# Nanobody substitutions against a Psychrobacter PIN domain-containing protein

Target, a PIN domain-containing protein from Psychrobacter: MADICILDTSIILNILNVPNKNQNRVEVLDEFKTYAESNCRFIIPLVVAVEVGNHISQNGNGDTRREIAKQFVDMMQKTFDGSSPFEISNFDLKLEWRNWINEFIVRAGQNKTATKPNEGMSLTDLSIIKEYEDIQDKNKANRNKHVQVFIWSLDSDLIHYGHSY

Starting nanobody binder, numbered sequentially: QLQLVESGGGLVQAGGSLRLSCTASGSFYNAGWFRQGPGKEREFVAYIYGSAGIIHYADSVKGRFTISRDNAKNTLYLQMNSLKSEDTAVYYCAASDTDHLFGADVWGKGTRVTVSS

Folding the sequences together gives this model.
């Protein structure tokens, strides 16, 4: 059974080389090589895909935005058609938000890490964490003891999920 | 437009080996192999992203299959070892000539691999 790697927004922005969101591209591509060679399943949360699309339309000149939007659309179409090793999660946002959206009241009000003291947790970040928890619970229920589930992120708030320590 | 021709399919006994080839009409940036078994949806087998050679295998073929490319010949290969009956499928070559990691693929018509028990 392959390990499960849940992608956050910043990872995809670096992979796609989005202007002003690509400063870690070399490191991210090296990590992608490592995870691909270890046979990871790559899961893209739907909220992440939406957030990536928003950033693409807000960065770079018109020609660059169009070019990167095409790359993103190509990636998503391949993913939907089963022509990609990526998959969009089966996470039912309507049901899931009904269950835990009230938690966002507290999370939005708390300061993030010391590097971002004037920001709370985004709803996208909370949704990614809940998707991680859902996948991890299903993994435990299937008794797949050697399957690691983790969030692949550059964000200090997210990097500790699934990394045994 | 980029055109792809697969070859090397055939009938082989379980435990045997085959090497598939895919010759492109020009250079390509990304390329890989997909397969469709009887009554199944098409599935990912192996892919090479860019000239840097980021290689990703499906879990079901890791350690048995090896993807490679020869850029001078515009050719992609799939070495298939330790074949199993569940590897029986039509194998498709896919390749992209755009210079980004997830460019849309052009597809070959496929080559049939049959693994007998």
């Amino acid at each position: 059974m392959a390990d499960i790697c849940i992608l956050d927004t910043s990872i995809i922005l670096n992979i796609l080389n989005v202007p002003n969101k690509n400063q870690n591209r070399v490191e991210v591509l090296d990590e992608f090589k490592t995870y691909a060679e270890s046979n990871c399943r790559f899961i893209i949360p739907l909220v992440v895909a939406v957030e990536v699309g928003n950033h693409i339309s807000q960065n770079g000149n018109g020609d660059t935005r169009r070019e990167i939007a095409k790359q993103f659309v190509d990636m998503m179409q391949k993913t939907f058609d089963g022509s990609s090793p990526f998959e969009i999660s089966n996470f039912d946002l309507k049901l899931e938000w009904r269950n835990w959206i009230n938690e966002f009241i507290v999370r939005a009000g708390q300061n993030k890490t010391a590097t971002k003291p004037n920001e709370g947790m985004s709803l996208t970040d909370l949704s990614i964490i809940k998707e991680y928890e859902d996948i991890q619970d299903k993994n435990k229920a299937n008794r797949n003891k050697h399957v690691q589930v983790f969030i692949w992120s550059l964000d200090s708030d997210l990097i500790h999920y699934g990394h045994s320590y | 437009q980029l055109q792809l021709v697969e070859s090397g399919g055939g009938l082989v006994q379980a435990g045997g080996s085959l090497r598939l080839s895919c010759t492109a009409s020009g250079s390509f940036y990304n390329a890989g192999w997909f397969r469709q078994g009887p009554g199944k949806e098409r599935e990912f087998v192996a892919y090479i992203y860019g000239s840097a050679g980021i290689i990703h295998y499906a879990d079901s073929v890791k350690g048995r299959f090896t993807i490679s490319r020869d850029n001078a010949k515009n050719t992609l290969y799939l070495q298939m070892n330790s074949l199993k009956s569940e590897d029986t499928a039509v194998y498709y070559c896919a390749a992209s000539d755009t210079d980004h990691l997830f460019g849309a693929d052009v597809w070959g018509k496929g080559t049939r691999v049959t693994v007998s028990s």

Every structure and outcome here reflects a computer model's prediction of the interface, not a laboratory measurement.

## Y49->S

Q: What happens when binder Y49 shrinks to serine?

A: Predicted binding is reduced. Y49 rests against target F32 and P85, whereas serine keeps no stable contact, probably because it is too short to reach these nonpolar side chains. The starting design remains the current lead.

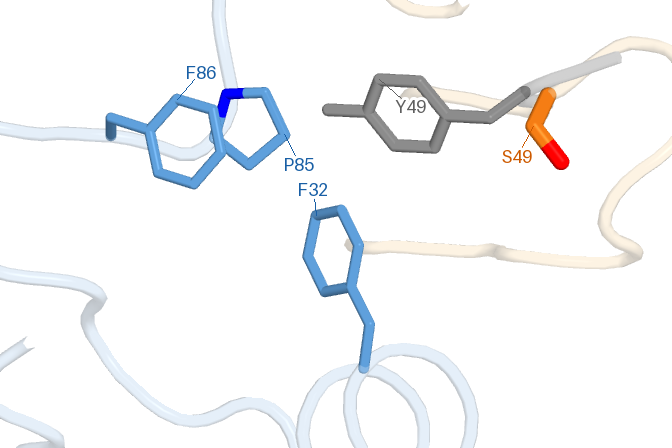
Y49->S beside target F32, P85 and F86, with the old side chain gray, the new one orange and target residues blue. The close-ups each come from a single predicted structure, whose polar contacts are dashed; the text counts only contacts that most of the models share.

## I55->T, H56->Y and H100->T

Q: How do I55->T, H56->Y and H100->T fare together?

A: They are predicted to be harmless, with binding about unchanged, and are not carried forward. The binder shifts, and position 55 loses its faint contact with target A36 and E37. H56 lies against target A36, F42 and P85 and hydrogen-bonds to the C40 backbone, while Y56 sits on target S84 and P85. T100 still meets target Q71.

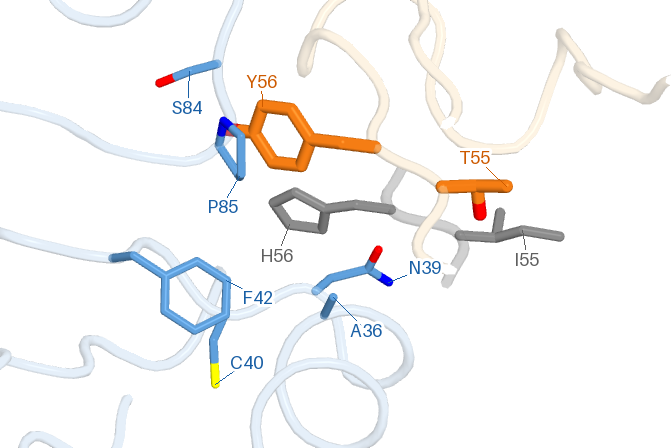
H56->Y and I55->T with target A36, C40, F42, S84 and P85.

## Y49->D

Q: What does aspartate do in place of binder Y49?

A: The predicted effect is strongly negative, and no reliable binding arrangement emerges. A likely reason is the cost of burying a charge where tyrosine covers target F32 and P85.

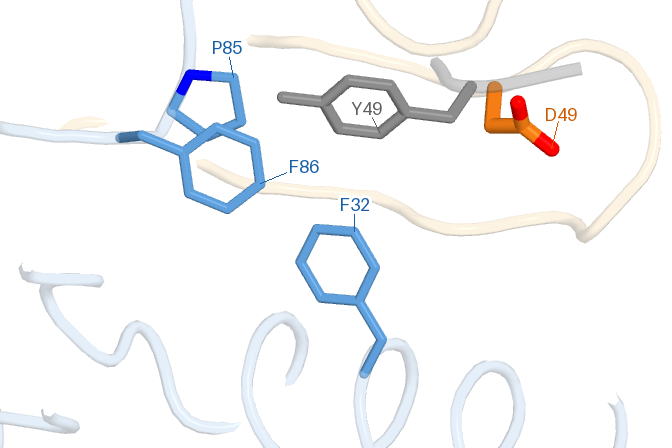
Y49->D with target F32, P85 and F86.

## L101->Q

Q: What if binder L101 becomes glutamine?

A: This is predicted to be harmful. Leucine only grazes target I15, R25 and L29, and glutamine finds no lasting partner. The backbone hydrogen bond from binder G103 to target K78 also disappears. This partly greasy edge may prefer a nonpolar side chain.

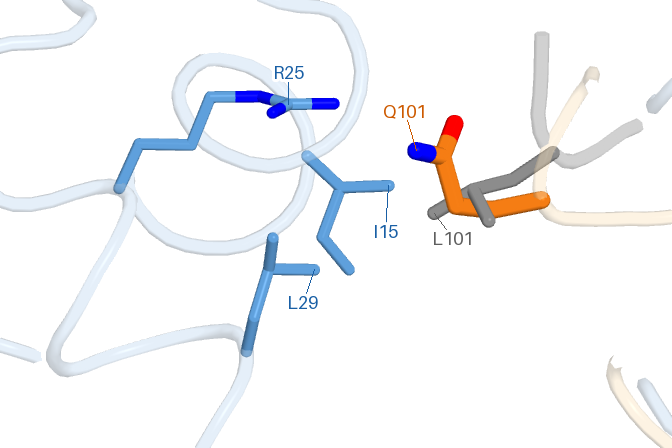
L101->Q with target I15, R25 and L29.

## H100->N

Q: How does asparagine compare with binder H100?

A: Predicted binding is improved, and this design becomes the current lead. H100 leans on target Q71, whereas N100 merely brushes target D74 and K78. The benefit may come from the surrounding loop settling differently: binder L101 now meets target F32, and binder A104 replaces G103 in the backbone hydrogen bond to target K78.

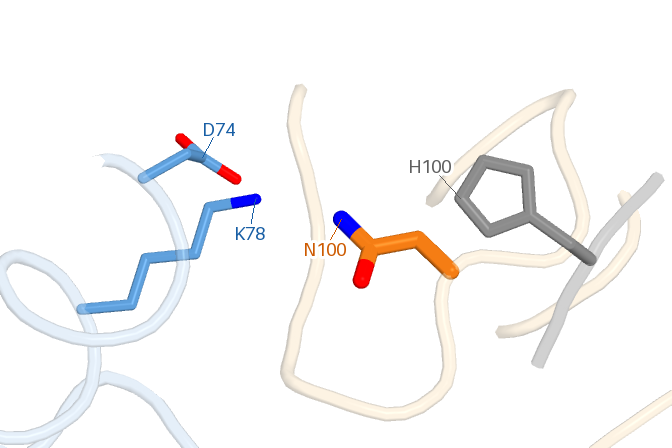
H100->N with target D74 and K78, the old binder overlaid on the new pose.

## Y49->H

Q: What follows from replacing binder Y49 with histidine?

A: The predicted effect is negative. Histidine keeps the contact with target P85 but loses target F32, suggesting that this smaller, more polar ring cannot bridge them as tyrosine does.

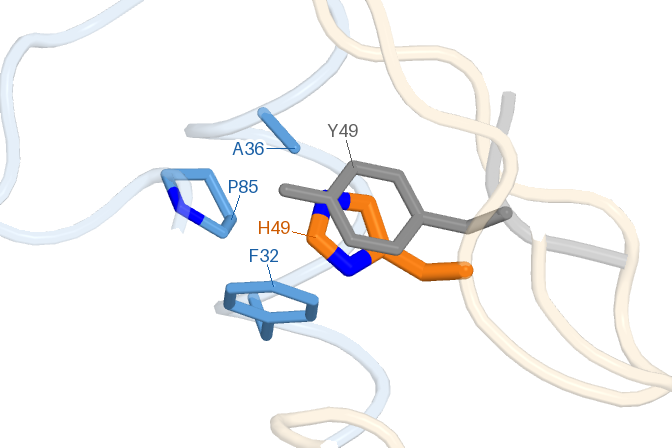
Y49->H with target F32, A36 and P85.

## F102->H

Q: What about histidine in place of binder F102?

A: Predicted binding is reduced. F102 nestles among target I15, L16, M75 and F86, and its backbone hydrogen-bonds to target S84. Of these partners, histidine retains only M75. It is probably too polar for this hydrophobic pocket.

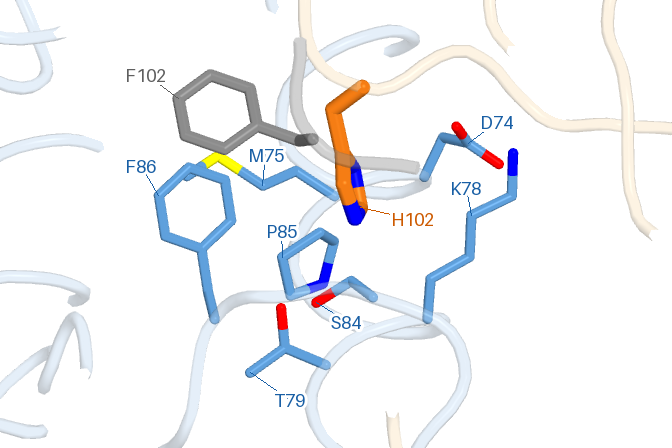
F102->H with target D74, M75, S84 and F86.

## I54->E

Q: How does the design respond when binder I54 becomes glutamate?

A: The substitution is predicted to be harmful. Both side chains lie against target K33, but glutamate also brings a negative charge close to target E37. That repulsion plausibly outweighs any attraction to the lysine.

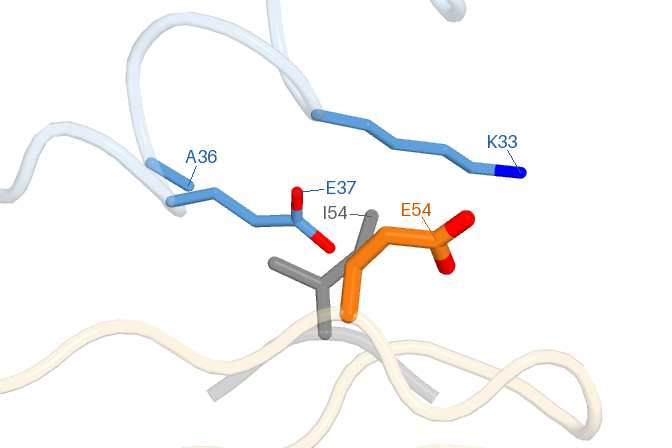
I54->E with target K33, A36 and E37.

## H56->Y, S96->R and L101->I

Q: What is the combined effect of H56->Y, S96->R and L101->I?

A: Predicted binding is greatly reduced, and the binder's placement becomes uncertain. In the current lead, H56 touches target A36, N39 and F42 and hydrogen-bonds to the C40 backbone. Binder L101 meets target F32, and S96 has no regular partner. No single substitution can be blamed.

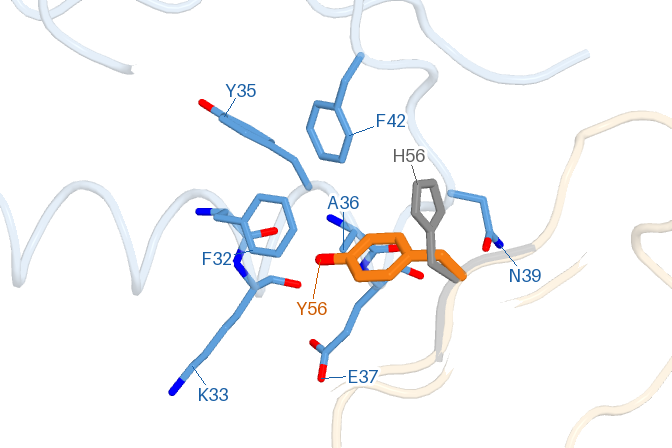
H56->Y overlaid on the earlier design's pose, with target F32, A36, N39 and F42.

## Y49->R

Q: How does arginine fare in place of binder Y49?

A: It is predicted to be very harmful, leaving no trustworthy model of the complex. Taken with aspartate, this suggests that the patch formed by target F32 and P85 accepts neither charge.

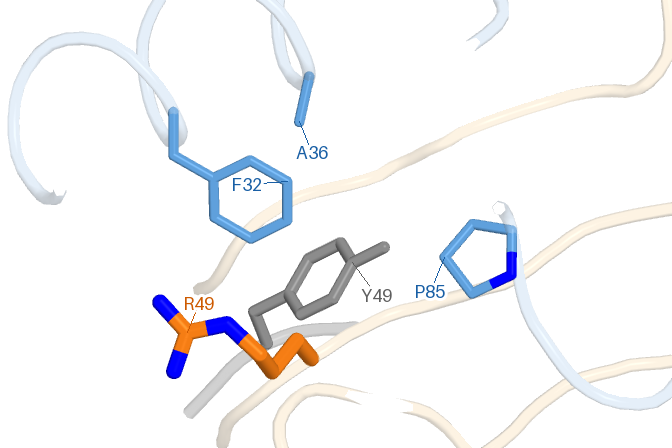
Y49->R with target F32, A36 and P85.

## D97->K, N100->H and F102->W

Q: What comes of combining D97->K, N100->H and F102->W?

A: The combination is predicted to be helpful and becomes the current lead. W102 keeps phenylalanine's contacts with target I15, L16, M75, F86 and S84, while also reaching target Q71 and hydrogen-bonding to target D74. Tryptophan offers a broader ring and an NH donor, which may suit a greasy pocket with a polar rim. The restored H100 returns to target Q71, and position 97 makes no consistent contact before or after. This design alone cannot apportion the credit.

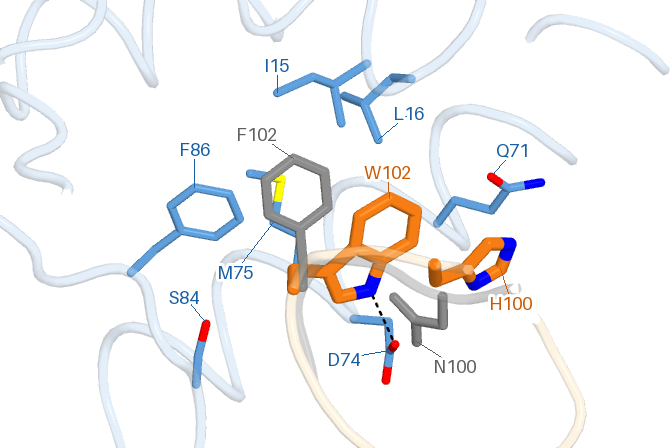
F102->W and N100->H with target I15, L16, Q71, D74, M75 and F86.

## W102->F

Q: What if binder W102 alone reverts to phenylalanine?

A: Predicted binding is reduced. Phenylalanine still touches target I15, L16 and M75, but loses Q71, F86 and the hydrogen bonds to target D74 and S84. This isolates a predicted benefit of tryptophan, which stays in the current lead.

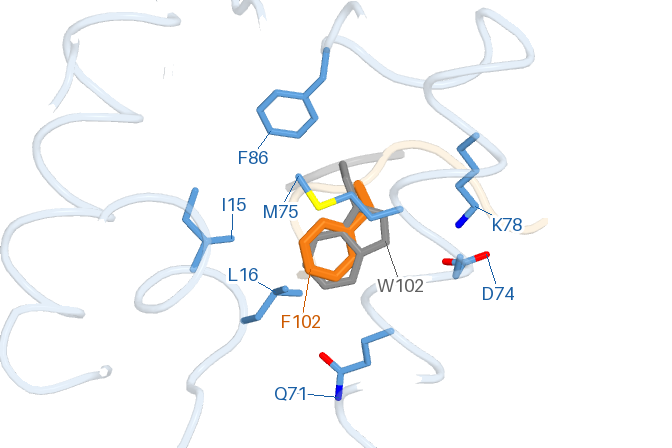
W102->F with target I15, L16, Q71, D74, M75 and F86.

## Y49->F, I55->L and G103->E

Q: How does a design with Y49->F, I55->L and G103->E compare?

A: The predicted effect is strongly negative, with a complex too uncertain to interpret. In the current lead, Y49 covers target F32 and P85, I55 skims target A36, E37 and N39, and G103 lightly touches target K78, S83 and P85. Glutamate might crowd the loop where glycine fits, but its effect cannot be separated from the others.

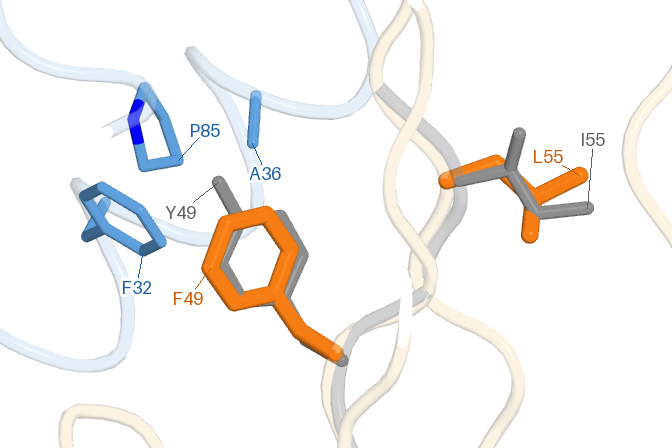
Y49->F and I55->L overlaid on the earlier design's pose, with target F32, A36 and P85.

## Y47->R, W102->Y and D105->N

Q: What do Y47->R, W102->Y and D105->N do together?

A: They are predicted to be very harmful, and the binder finds no dependable position. They alter Y47's contact with target P85, W102's fit in the pocket around target M75, and D105's salt bridge to target K78. Any of these could contribute.

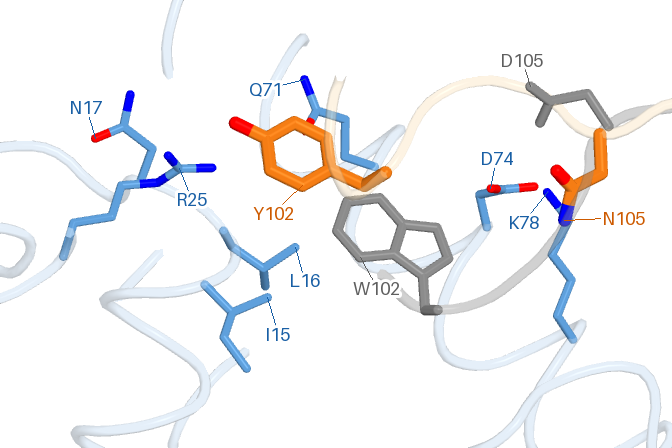
W102->Y and D105->N overlaid on the earlier design's pose, with target I15, L16, Q71, D74 and K78.

## H56->Y, H100->T and W102->F

Q: Where does the combination of H56->Y, H100->T and W102->F stand?

A: Predicted binding is sharply reduced. Y56 preserves histidine's contacts and adds packing against target C40 and P85. However, T100 loses target Q71, and F102 gives up Q71 and the hydrogen bonds to target D74 and S84. The drop exceeds that of W102->F alone, so the other substitutions appear to add a cost here, although both belong to an earlier harmless combination.

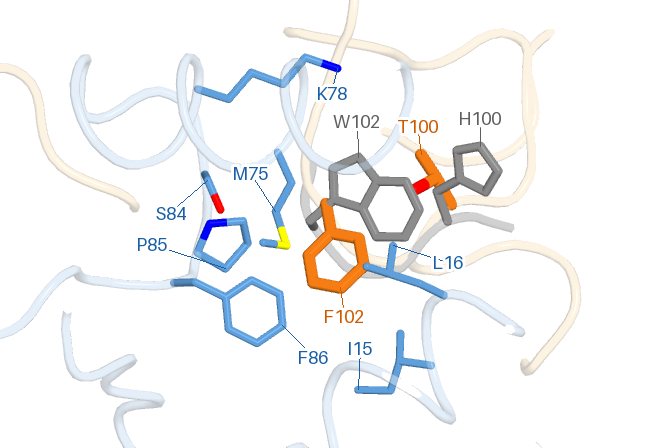
W102->F and H100->T with target I15, L16, M75, S84 and F86.

## Y49->L

Q: What happens with leucine in place of binder Y49?

A: The predicted effect is strongly negative. Leucine keeps target F32 but loses P85. Elsewhere, binder F34 and W102 lose interactions with target S84, and binder R42 leaves target G82. Hydrophobicity alone seems insufficient, though the contacts do not clearly explain why leucine costs more than serine.

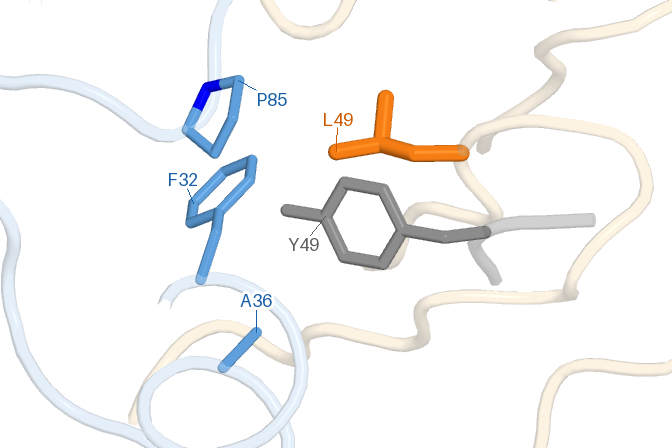
Y49->L with target F32, A36 and P85.

## Y47->D, A104->G and D105->N

Q: What results from Y47->D, A104->G and D105->N?

A: Predicted binding is greatly reduced, with no convincing bound arrangement. Aspartate puts a charge where Y47 meets target P85, and glycine may loosen the backbone that hydrogen-bonds to target K78. Asparagine removes a like charge near target D74 but forfeits the salt bridge to K78. Their individual shares remain unknown.

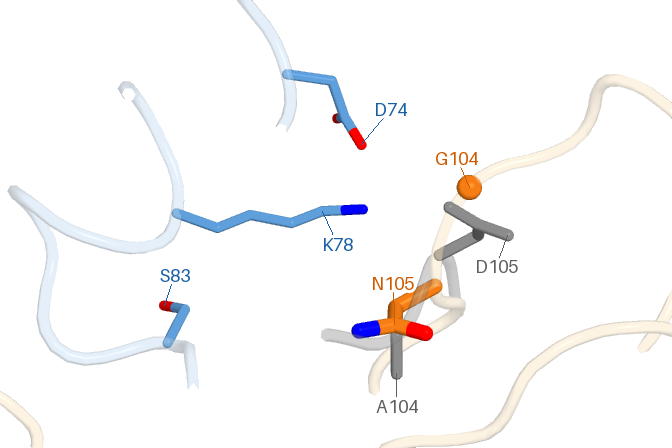
D105->N and A104->G overlaid on the earlier design's pose, with target D74, K78 and S83.

## The resulting design

The best design overall carries D97->K and F102->W, with position 100 back at histidine. Its predicted binding is greatly improved over the start, and its interface is modelled with confidence.

Final sequence: QLQLVESGGGLVQAGGSLRLSCTASGSFYNAGWFRQGPGKEREFVAYIYGSAGIIHYADSVKGRFTISRDNAKNTLYLQMNSLKSEDTAVYYCAASKTDHLWGADVWGKGTRVTVSS

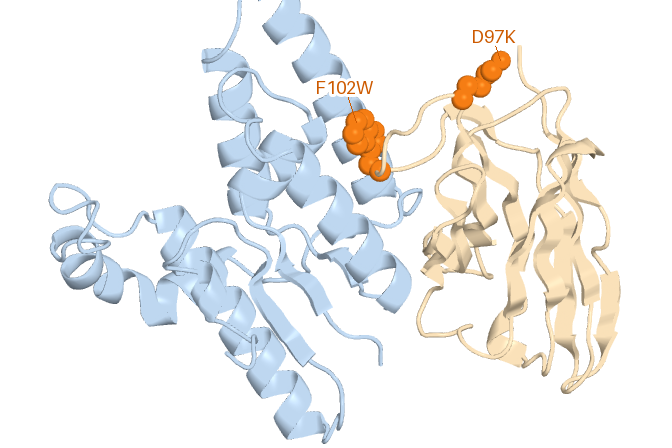
The whole final complex, with the target pale blue, the binder pale orange and the side chains from D97->K and F102->W as orange spheres.

## What this target wants

The predictions favor two aromatic anchors on the binder. Tryptophan at 102 fills the pocket of target I15, L16, M75 and F86 and hydrogen-bonds to target D74. Tyrosine at 49 bridges target F32 and P85, and outperforms every single substitution tried there.

Around these, the predictions favor nonpolar I54 and L101 over the charged or polar alternatives tried. The modelled interface also uses Y47 against target P85, H56 at the target C40 backbone, and the A104 backbone and acidic D105 at target K78, although none of these is varied alone. Position 100 accepts histidine or asparagine, and K97 has no demonstrated role.

The predictions argue against charged or smaller residues at binder position 49, smaller rings at 102, glutamine at 101, and a negative charge at 54 beside target E37.